Mutating a minibinder against bacterial nicotinamide-nucleotide adenylyltransferase

The starting design is a 73-residue minibinder modelled against bacterial nicotinamide-nucleotide adenylyltransferase, an enzyme of NAD biosynthesis.

Target sequence: MLSTALFIGRFQPFHLGHLDAFKQALSENDRVIIGIGSSEQNYVEENPFTAGERFEMIEKTMDAEGVDHAKYMIIPIRNIDNFSLWASHVKLLCPTFQRLYTGSHMVKELFAKHASDIEVMDVDIKLDANATTIREKILSEDPSWEELVPPTVAEYLKEKHAASRLKDIRLPRK

Starting design: MSEENSFILYYDGETFRVAIVSIEEDVLTVKVRDEEGNFLLQVEIPISEVDDDDDSSLNQIIAEYIEEDRRRR

A model of the two together, with the target as the first chain:
């Protein structure tokens, strides 16, 4: 029987920890759904990149990694107000999946409590590549951020003038 | 009742054990214990403040509560 995994993140931006988690999920399943969380948010501090931009970062990375397009899909997942419904909300938006790969103990708890039919798999993100740290380095023009993301993402973010965008978002309004 | 949803937090050179004990009405309730298992504090965190990619934001919030608890002593 074919197995399908779900891997959810905001991907702001997609980074090497995310890529490692995706590769783990794909090595253990026949295909992977990549869920872009908070897909309706963009140009704000916590979500500066659009869902479309996050889609492009992921797709360009998978192309460079040689991942067969038949092996994954990307689905935008908007926020909802009541988090106790979040696991059900995710299940309604996605094709059927059997496993969830997450590095978040909060997400693990939400699925354990409200979607116990889904097997939750731990991912170990060892790289100090959390999205907030990466965005702060981009904002401060510390080039070490480029080592925390796939080369395709680094090229994409520079092409999109990410540092200027982050500075504009943080500036106080006049 | 499972204790499987627990993890290790490193803060200020120390190790803490964190357990998520409930999620009710958009609030995440966690218990924090020291390395030996002794109870230190219980905190309630709005889910909206926690990043769902990994535990980095949750860990920072918990660390702030640990530091605040130390000052009250």
């Amino acid at each position: 029987m074919l197995s399908t995994a779900l891997f959810i993140g905001r991907f702001q931006p997609f980074h090497l920890g995310h890529l490692d988690a995706f590769k783990q999920a794909l090595s253990e399943n026949d295909r992977v759904i990549i869920g872009i969380g908070s897909s309706e948010q963009n140009y704000v501090e916590e979500n500066p990149f659009t869902a479309g931009e996050r889609f492009e970062m992921i797709e360009k990375t998978m192309d460079a990694e040689g991942v067969d397009h038949a092996k994954y899909m990307i689905i935008p997942i908007r926020n909802i107000d009541n988090f106790s419904l979040w696991a059900s909300h995710v299940k309604l938006l996605c094709p059927t999946f059997q496993r969830l790969y997450t590095g978040s103990h909060m997400v693990k708890e939400l699925f354990a409590k409200h979607a116990s039919d889904i097997e939750v798999m731990d991912v170990d993100i060892k790289l100090d590549a959390n999205a907030t740290t990466i965005r702060e380095k981009i904002l401060s023009e510390d080039p070490s951020w480029e080592e925390l993301v796939p080369p395709t993402v680094a090229e994409y973010l520079k092409e999109k003038h990410a540092a200027s965008r982050l500075k504009d978002i943080r500036l106080p309004r006049k | 009742m499972s204790e499987e949803n627990s993890f290790i937090l490193y803060y200020d050179g120390e190790t803490f054990r964190v357990a998520i004990v409930s999620i009710e009405e958009d609030v995440l309730t966690v218990k924090v214990r020291d390395e030996e298992g002794n109870f230190l504090l219980q905190v309630e965190i709005p889910i909206s403040e926690v990043d769902d990619d990994d535990d980095s934001s949750l860990n920072q919030i918990i660390a702030e509560y640990i530091e605040e608890d130390r000052r009250r002593r």

The binder's strands rest against a target helix, with F7, I20 and I23 covering target H105, E109 and L110. Binder N5 hydrogen bonds to target E109, and binder E24 pairs with target K113. In a binder loop, I47 and V50 lie against target M106, with I47 also reaching target F83, while D51 and D53 engage target R10. At the start of the binder's helix, D55 holds target H105 and S56 touches target N130.

All structures and binding changes here come from computation, and none has been checked by experiment. Mutations always refer to the binder.

Design 1. S57T adds a methyl group to a helix residue with no steady target contact. Computed binding is about the same, and the starting design remains the current lead. T57 also finds no lasting partner, which may explain the indifference.

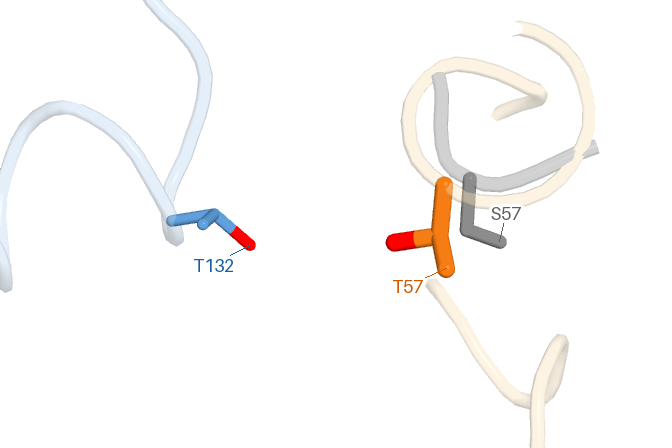
S57T near target T132, with the old side chain gray, the new one orange and the target's residues blue. Only one of the repeated predictions is pictured each time, with dashes for its possible hydrogen bonds; the text counts only contacts that most of the models share.

Design 2. I20T puts a smaller, polar side chain in place of a strand isoleucine lying against target H105 and E109. Predicted affinity is lower, and I20 stays. T20 hydrogen bonds to target E109 but loses the packing, suggesting that nonpolar coverage of this helix is worth more than an added polar contact.

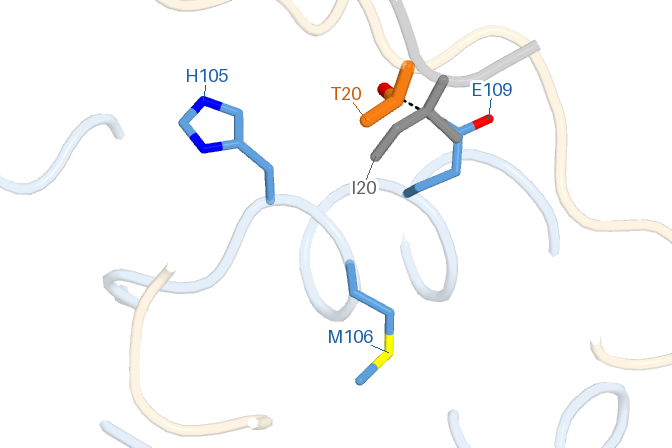
I20T with target H105, M106 and E109.

Design 3. E25G/I61R changes a loop residue and a helix residue, neither in steady contact with the target. The modelled interface improves, making this the current lead. The backbone of G25 hydrogen bonds to that of target F83, and binder I23 gains contact with target M106, while R61 has no steady partner. Glycine may let the loop settle closer, although this design cannot separate the two mutations.

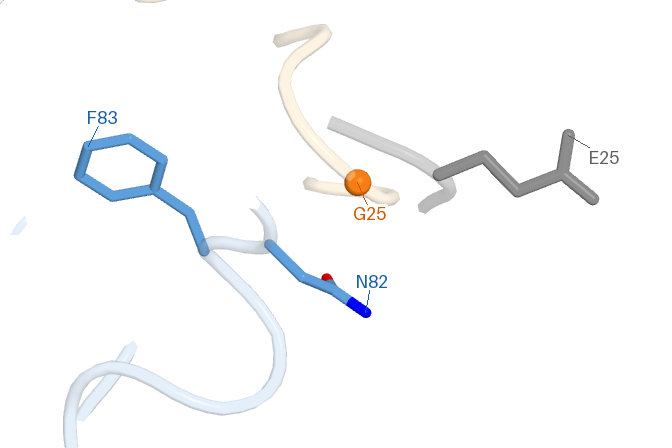
E25G with target N82 and F83.

Design 4. D51E/D55K lengthens a loop residue whose backbone bonds to target R10, and reverses the charge of the aspartate bonded to the backbone and side chain of target H105. Computed binding goes down sharply, and both mutations are dropped. No reliable pose emerges, so new contacts cannot be read. Lysine's inability to accept the hydrogen bonds of D55 is a plausible cause, but D51E may contribute.

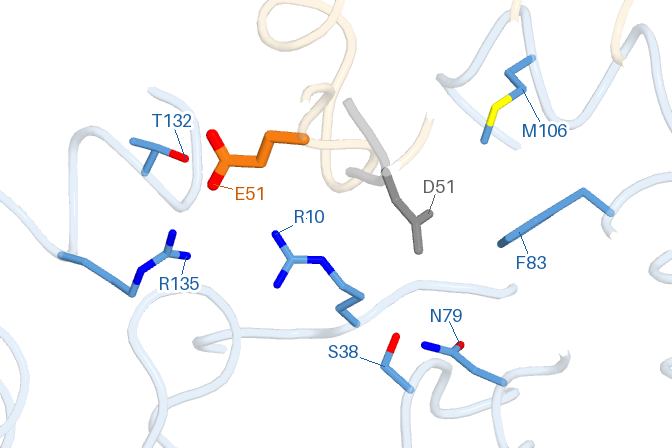
D51E laid onto the earlier design's pose, with target R10, S38, N79, F83, M106, T132 and R135.

Design 5. D51V/D54N removes two loop charges, at D51, with its backbone bond to target R10, and at D54, which rests on target G103. Predicted affinity holds roughly level, leaving the current lead in place. Both contacts survive, and V51 adds packing against target F83 and M106. Binder D53 lets go of target R10, however, so gains and losses may cancel.

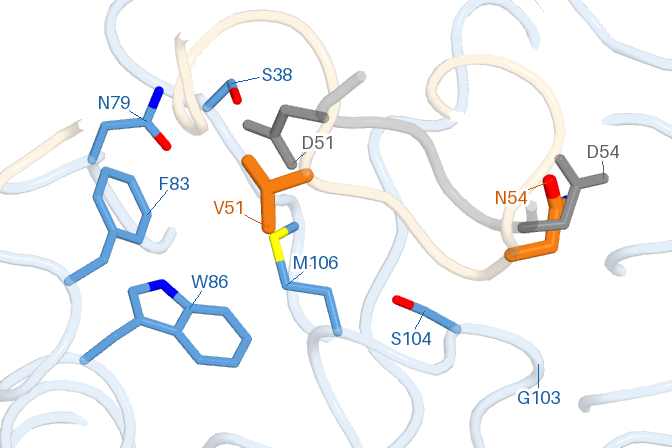
D51V/D54N with target S38, N79, F83, W86, G103, S104 and M106.

Design 6. I20V/D54F shortens the isoleucine covering target H105, M106 and E109, and puts an aromatic ring where aspartate meets target G103. This is expected to be a much weaker binder and is set aside. Its placement on the target is too uncertain to describe. Lost packing at binder position 20 or crowding at 54 could each be responsible.

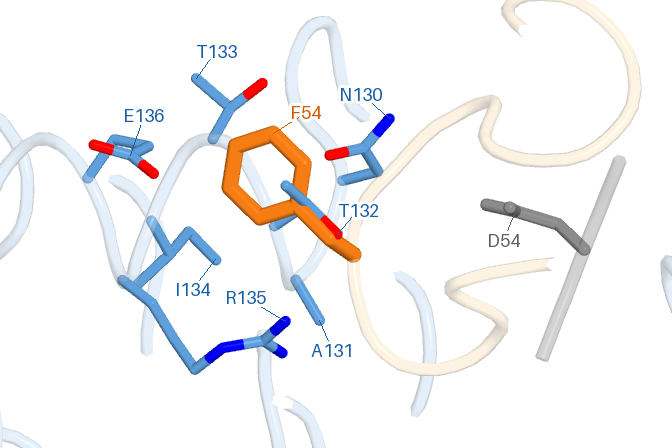
D54F laid onto the earlier design's pose, with target residues N130 through E136.

Design 7. F7Y/E24D adds a hydroxyl to the ring against target H105 and shortens E24, which has no steady contact in the current lead. The modelled interaction is essentially unchanged, and neither mutation is kept. Y7 sits against target H105 as phenylalanine does, and D24 only grazes target S84, so the interface probably gains little from either.

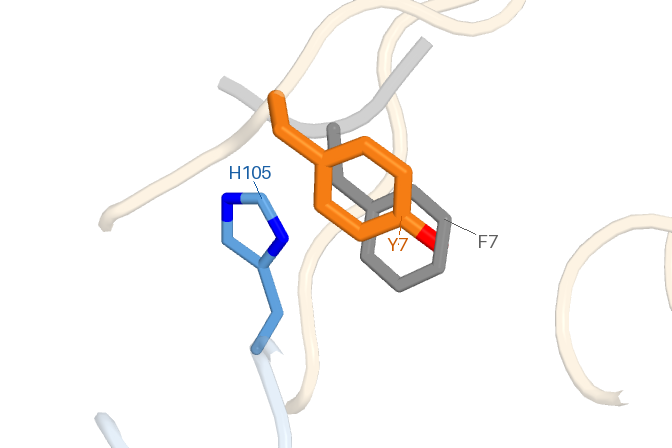
F7Y with target H105.

Design 8. D52P replaces a loop aspartate that forms a salt bridge with target R10. Computed binding goes up, and this becomes the current lead. The binder shifts, with P52 settling against target F83 and W86. Binder I23 now reaches target F83 and H114, and the G25 backbone bonds to target S84. Proline's nonpolar ring probably suits this aromatic patch, and its rigidity may help shape the loop.

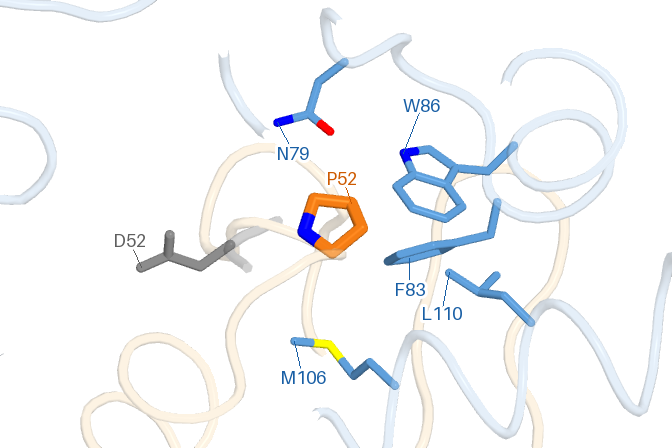
D52P, with the old binder laid onto the new pose, beside target N79, F83, W86, M106 and L110.

Design 9. S56E places a longer, charged side chain where serine now hydrogen bonds to target R10. The modelled interface deteriorates badly, and the current lead is retained. E56 forms salt bridges with target R10 and R135 and a hydrogen bond to target T132, contacts that do not explain the drop. It also presses against target E46, a like charge, while binder I23 and G25 lose some contacts. Either could outweigh the new bonds.

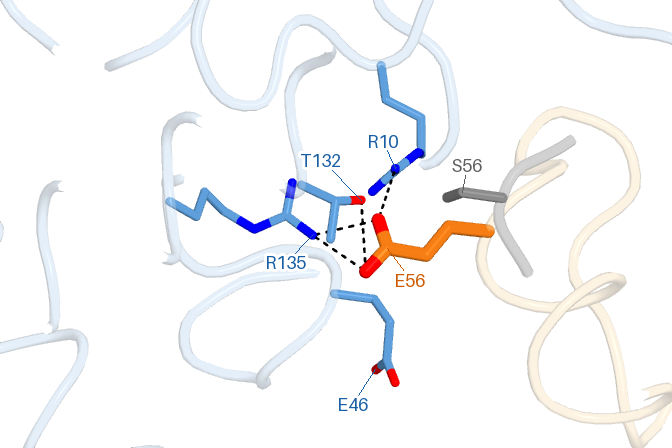
S56E with target R10, E46, T132 and R135.

Design 10. F7Y/V27F alters the ring against target H105 and enlarges a strand valine that just brushes target F83. Predicted affinity is far lower, so the pair is discarded. Y7 keeps its contact, F27 finds no steady partner, and binder I23 and G25 lose contacts that include target M106 and F83, respectively. Since tyrosine is tolerated in design 7, the bulk of F27 is the likelier cause, though it is not tested alone.

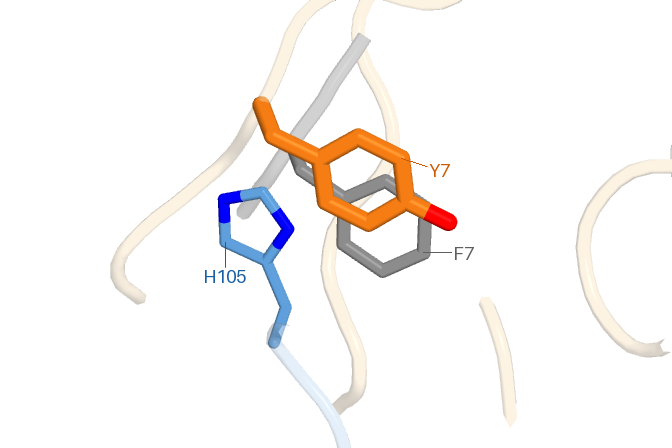
F7Y beside target H105.

Design 11. S56E/S57T replaces neighbouring helix serines, the first bonded to target R10 and the second lightly touching target M106. The modelled interaction gets stronger, and the pair joins the current lead. E56 again engages target R10, R135 and T132, but now T57 takes the contact with target E46. Binder E24 also regains its salt bridge to target K113. Only S57T distinguishes this from design 9, so threonine may let the glutamate reach the arginines without crowding another acid. Neither single mutation anticipates this result, although design 1 uses an earlier background.

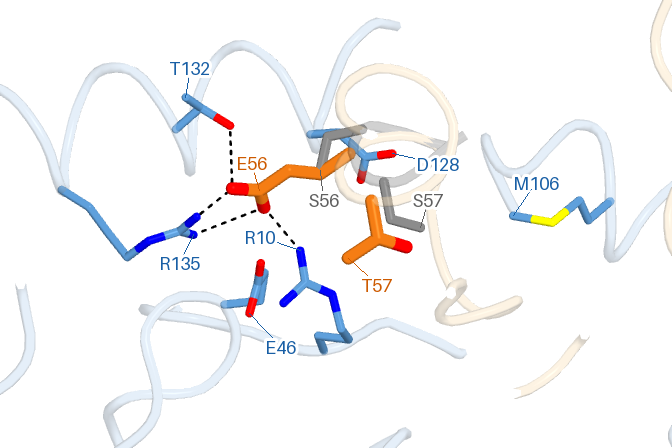
S56E/S57T with target R10, E46, M106, D128, T132 and R135.

Design 12. D55A removes the carboxylate that lies against target S104 and H105 and bonds to the histidine's backbone and side chain. Computed binding goes down, and D55 stays. A55 only skims target G103 and S104. The lost hydrogen bonds are the likely cost, consistent with the lysine substitution in design 4.

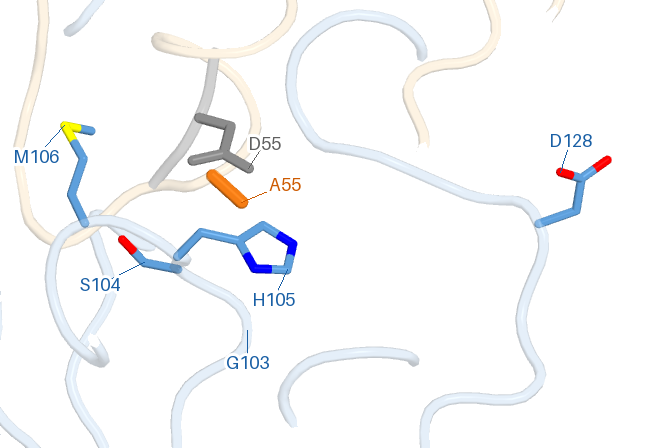
D55A with target G103, S104, H105, M106 and D128.

Design 13. G25E restores the original glutamate where the glycine backbone bonds to target F83 and S84. The result is expected to be a weaker binder, so glycine is retained. E25 keeps the bond to target F83 and touches target N82, but loses target S84. Next door, binder I23 releases target M106 and binder E24 releases target K113. Glycine therefore seems to help by positioning the whole segment, since the bond to target F83 can form without it.

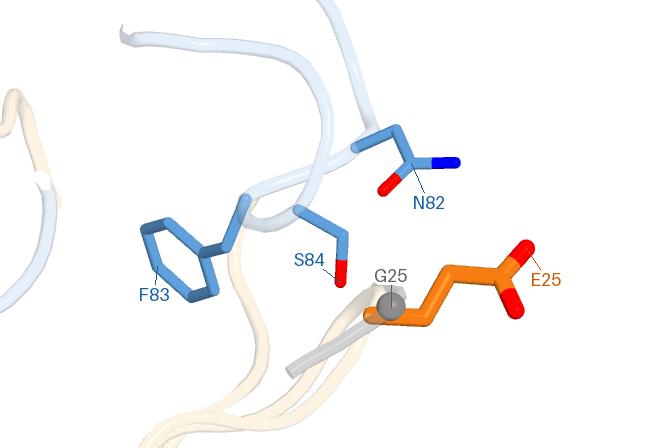
G25E with target N82, F83 and S84.

Design 14. T57R/Q60T changes two helix residues facing target E46, with T57 packed against it and Q60 in marginal contact. The modelled interaction gets weaker, and neither mutation carries forward. Both new residues lack a steady partner, even though arginine could in principle pair with the glutamate. Binder I23 and G25 also lose their hold on target F83. Losing the threonine contact may unsettle the fit, but the effect of Q60T cannot be separated.

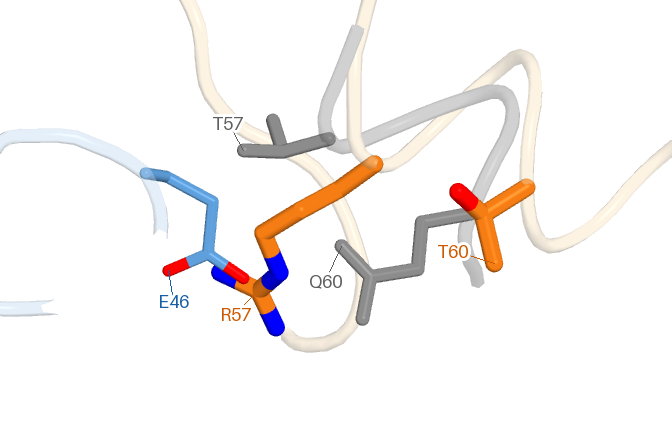
T57R/Q60T with target E46.

Design 15. D53E lengthens a loop aspartate that lies against target I8, G9, R10 and G37 and hydrogen bonds to target S38. Predicted affinity is higher, and the mutation is kept. E53 retains target I8, G9, G37 and the side-chain bond to S38, gives up target R10 and the S38 backbone, and gains target W86. The extra methylene probably fills this pocket better while preserving the charge.

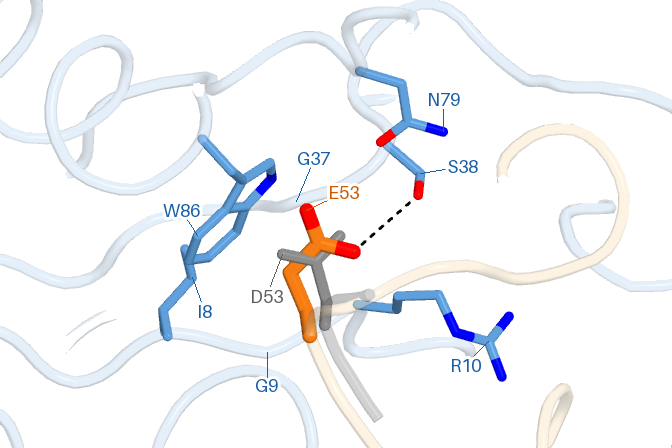
D53E with target I8, G9, R10, G37, S38, N79 and W86.

Design 15 is the best overall, carrying E25G/D52P/D53E/S56E/S57T/I61R. Its predicted affinity is far higher than that of the starting design, and its interface is modelled with confidence.

Final design: MSEENSFILYYDGETFRVAIVSIEGDVLTVKVRDEEGNFLLQVEIPISEVDPEDDETLNQRIAEYIEEDRRRR

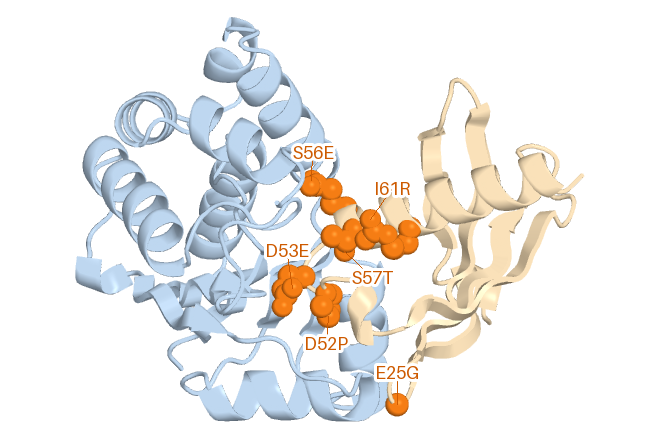
The whole final complex, with the target pale blue, the binder pale orange and the side chains that differ from the start as orange spheres.

The predictions favor a binder that covers the target's F83, W86, M106 and L110 patch with nonpolar side chains, here I20, I23, L28, I47, V50, P52 and L58. Isoleucine is preferred over threonine at binder position 20, proline over aspartate at 52, and glycine over glutamate at 25, where the backbone meets target F83 and S84. Target H105 is served by an aromatic ring at binder position 7 and a hydrogen-bonding aspartate at 55.

Around target R10, the favored surface is acidic, supplied by binder D51, D54 and E56, although the first two charges are dispensable in an earlier pose. Glutamate at binder position 53 reaches the pocket between target I8, S38 and W86. Glutamate at 56 is favored only alongside T57, which meets target E46. Binder R61 also pairs with that target residue in the final model, but its contribution is not isolated.

The predictions argue against removing the carboxylate at binder position 55 and, less certainly because the mutations come in pairs, against bulky residues at 27, 54 and 57. They also caution against judging a mutation by its new salt bridges alone, since several designs with lower predicted affinity loosen the contacts of binder residues 23 to 25 elsewhere in the interface.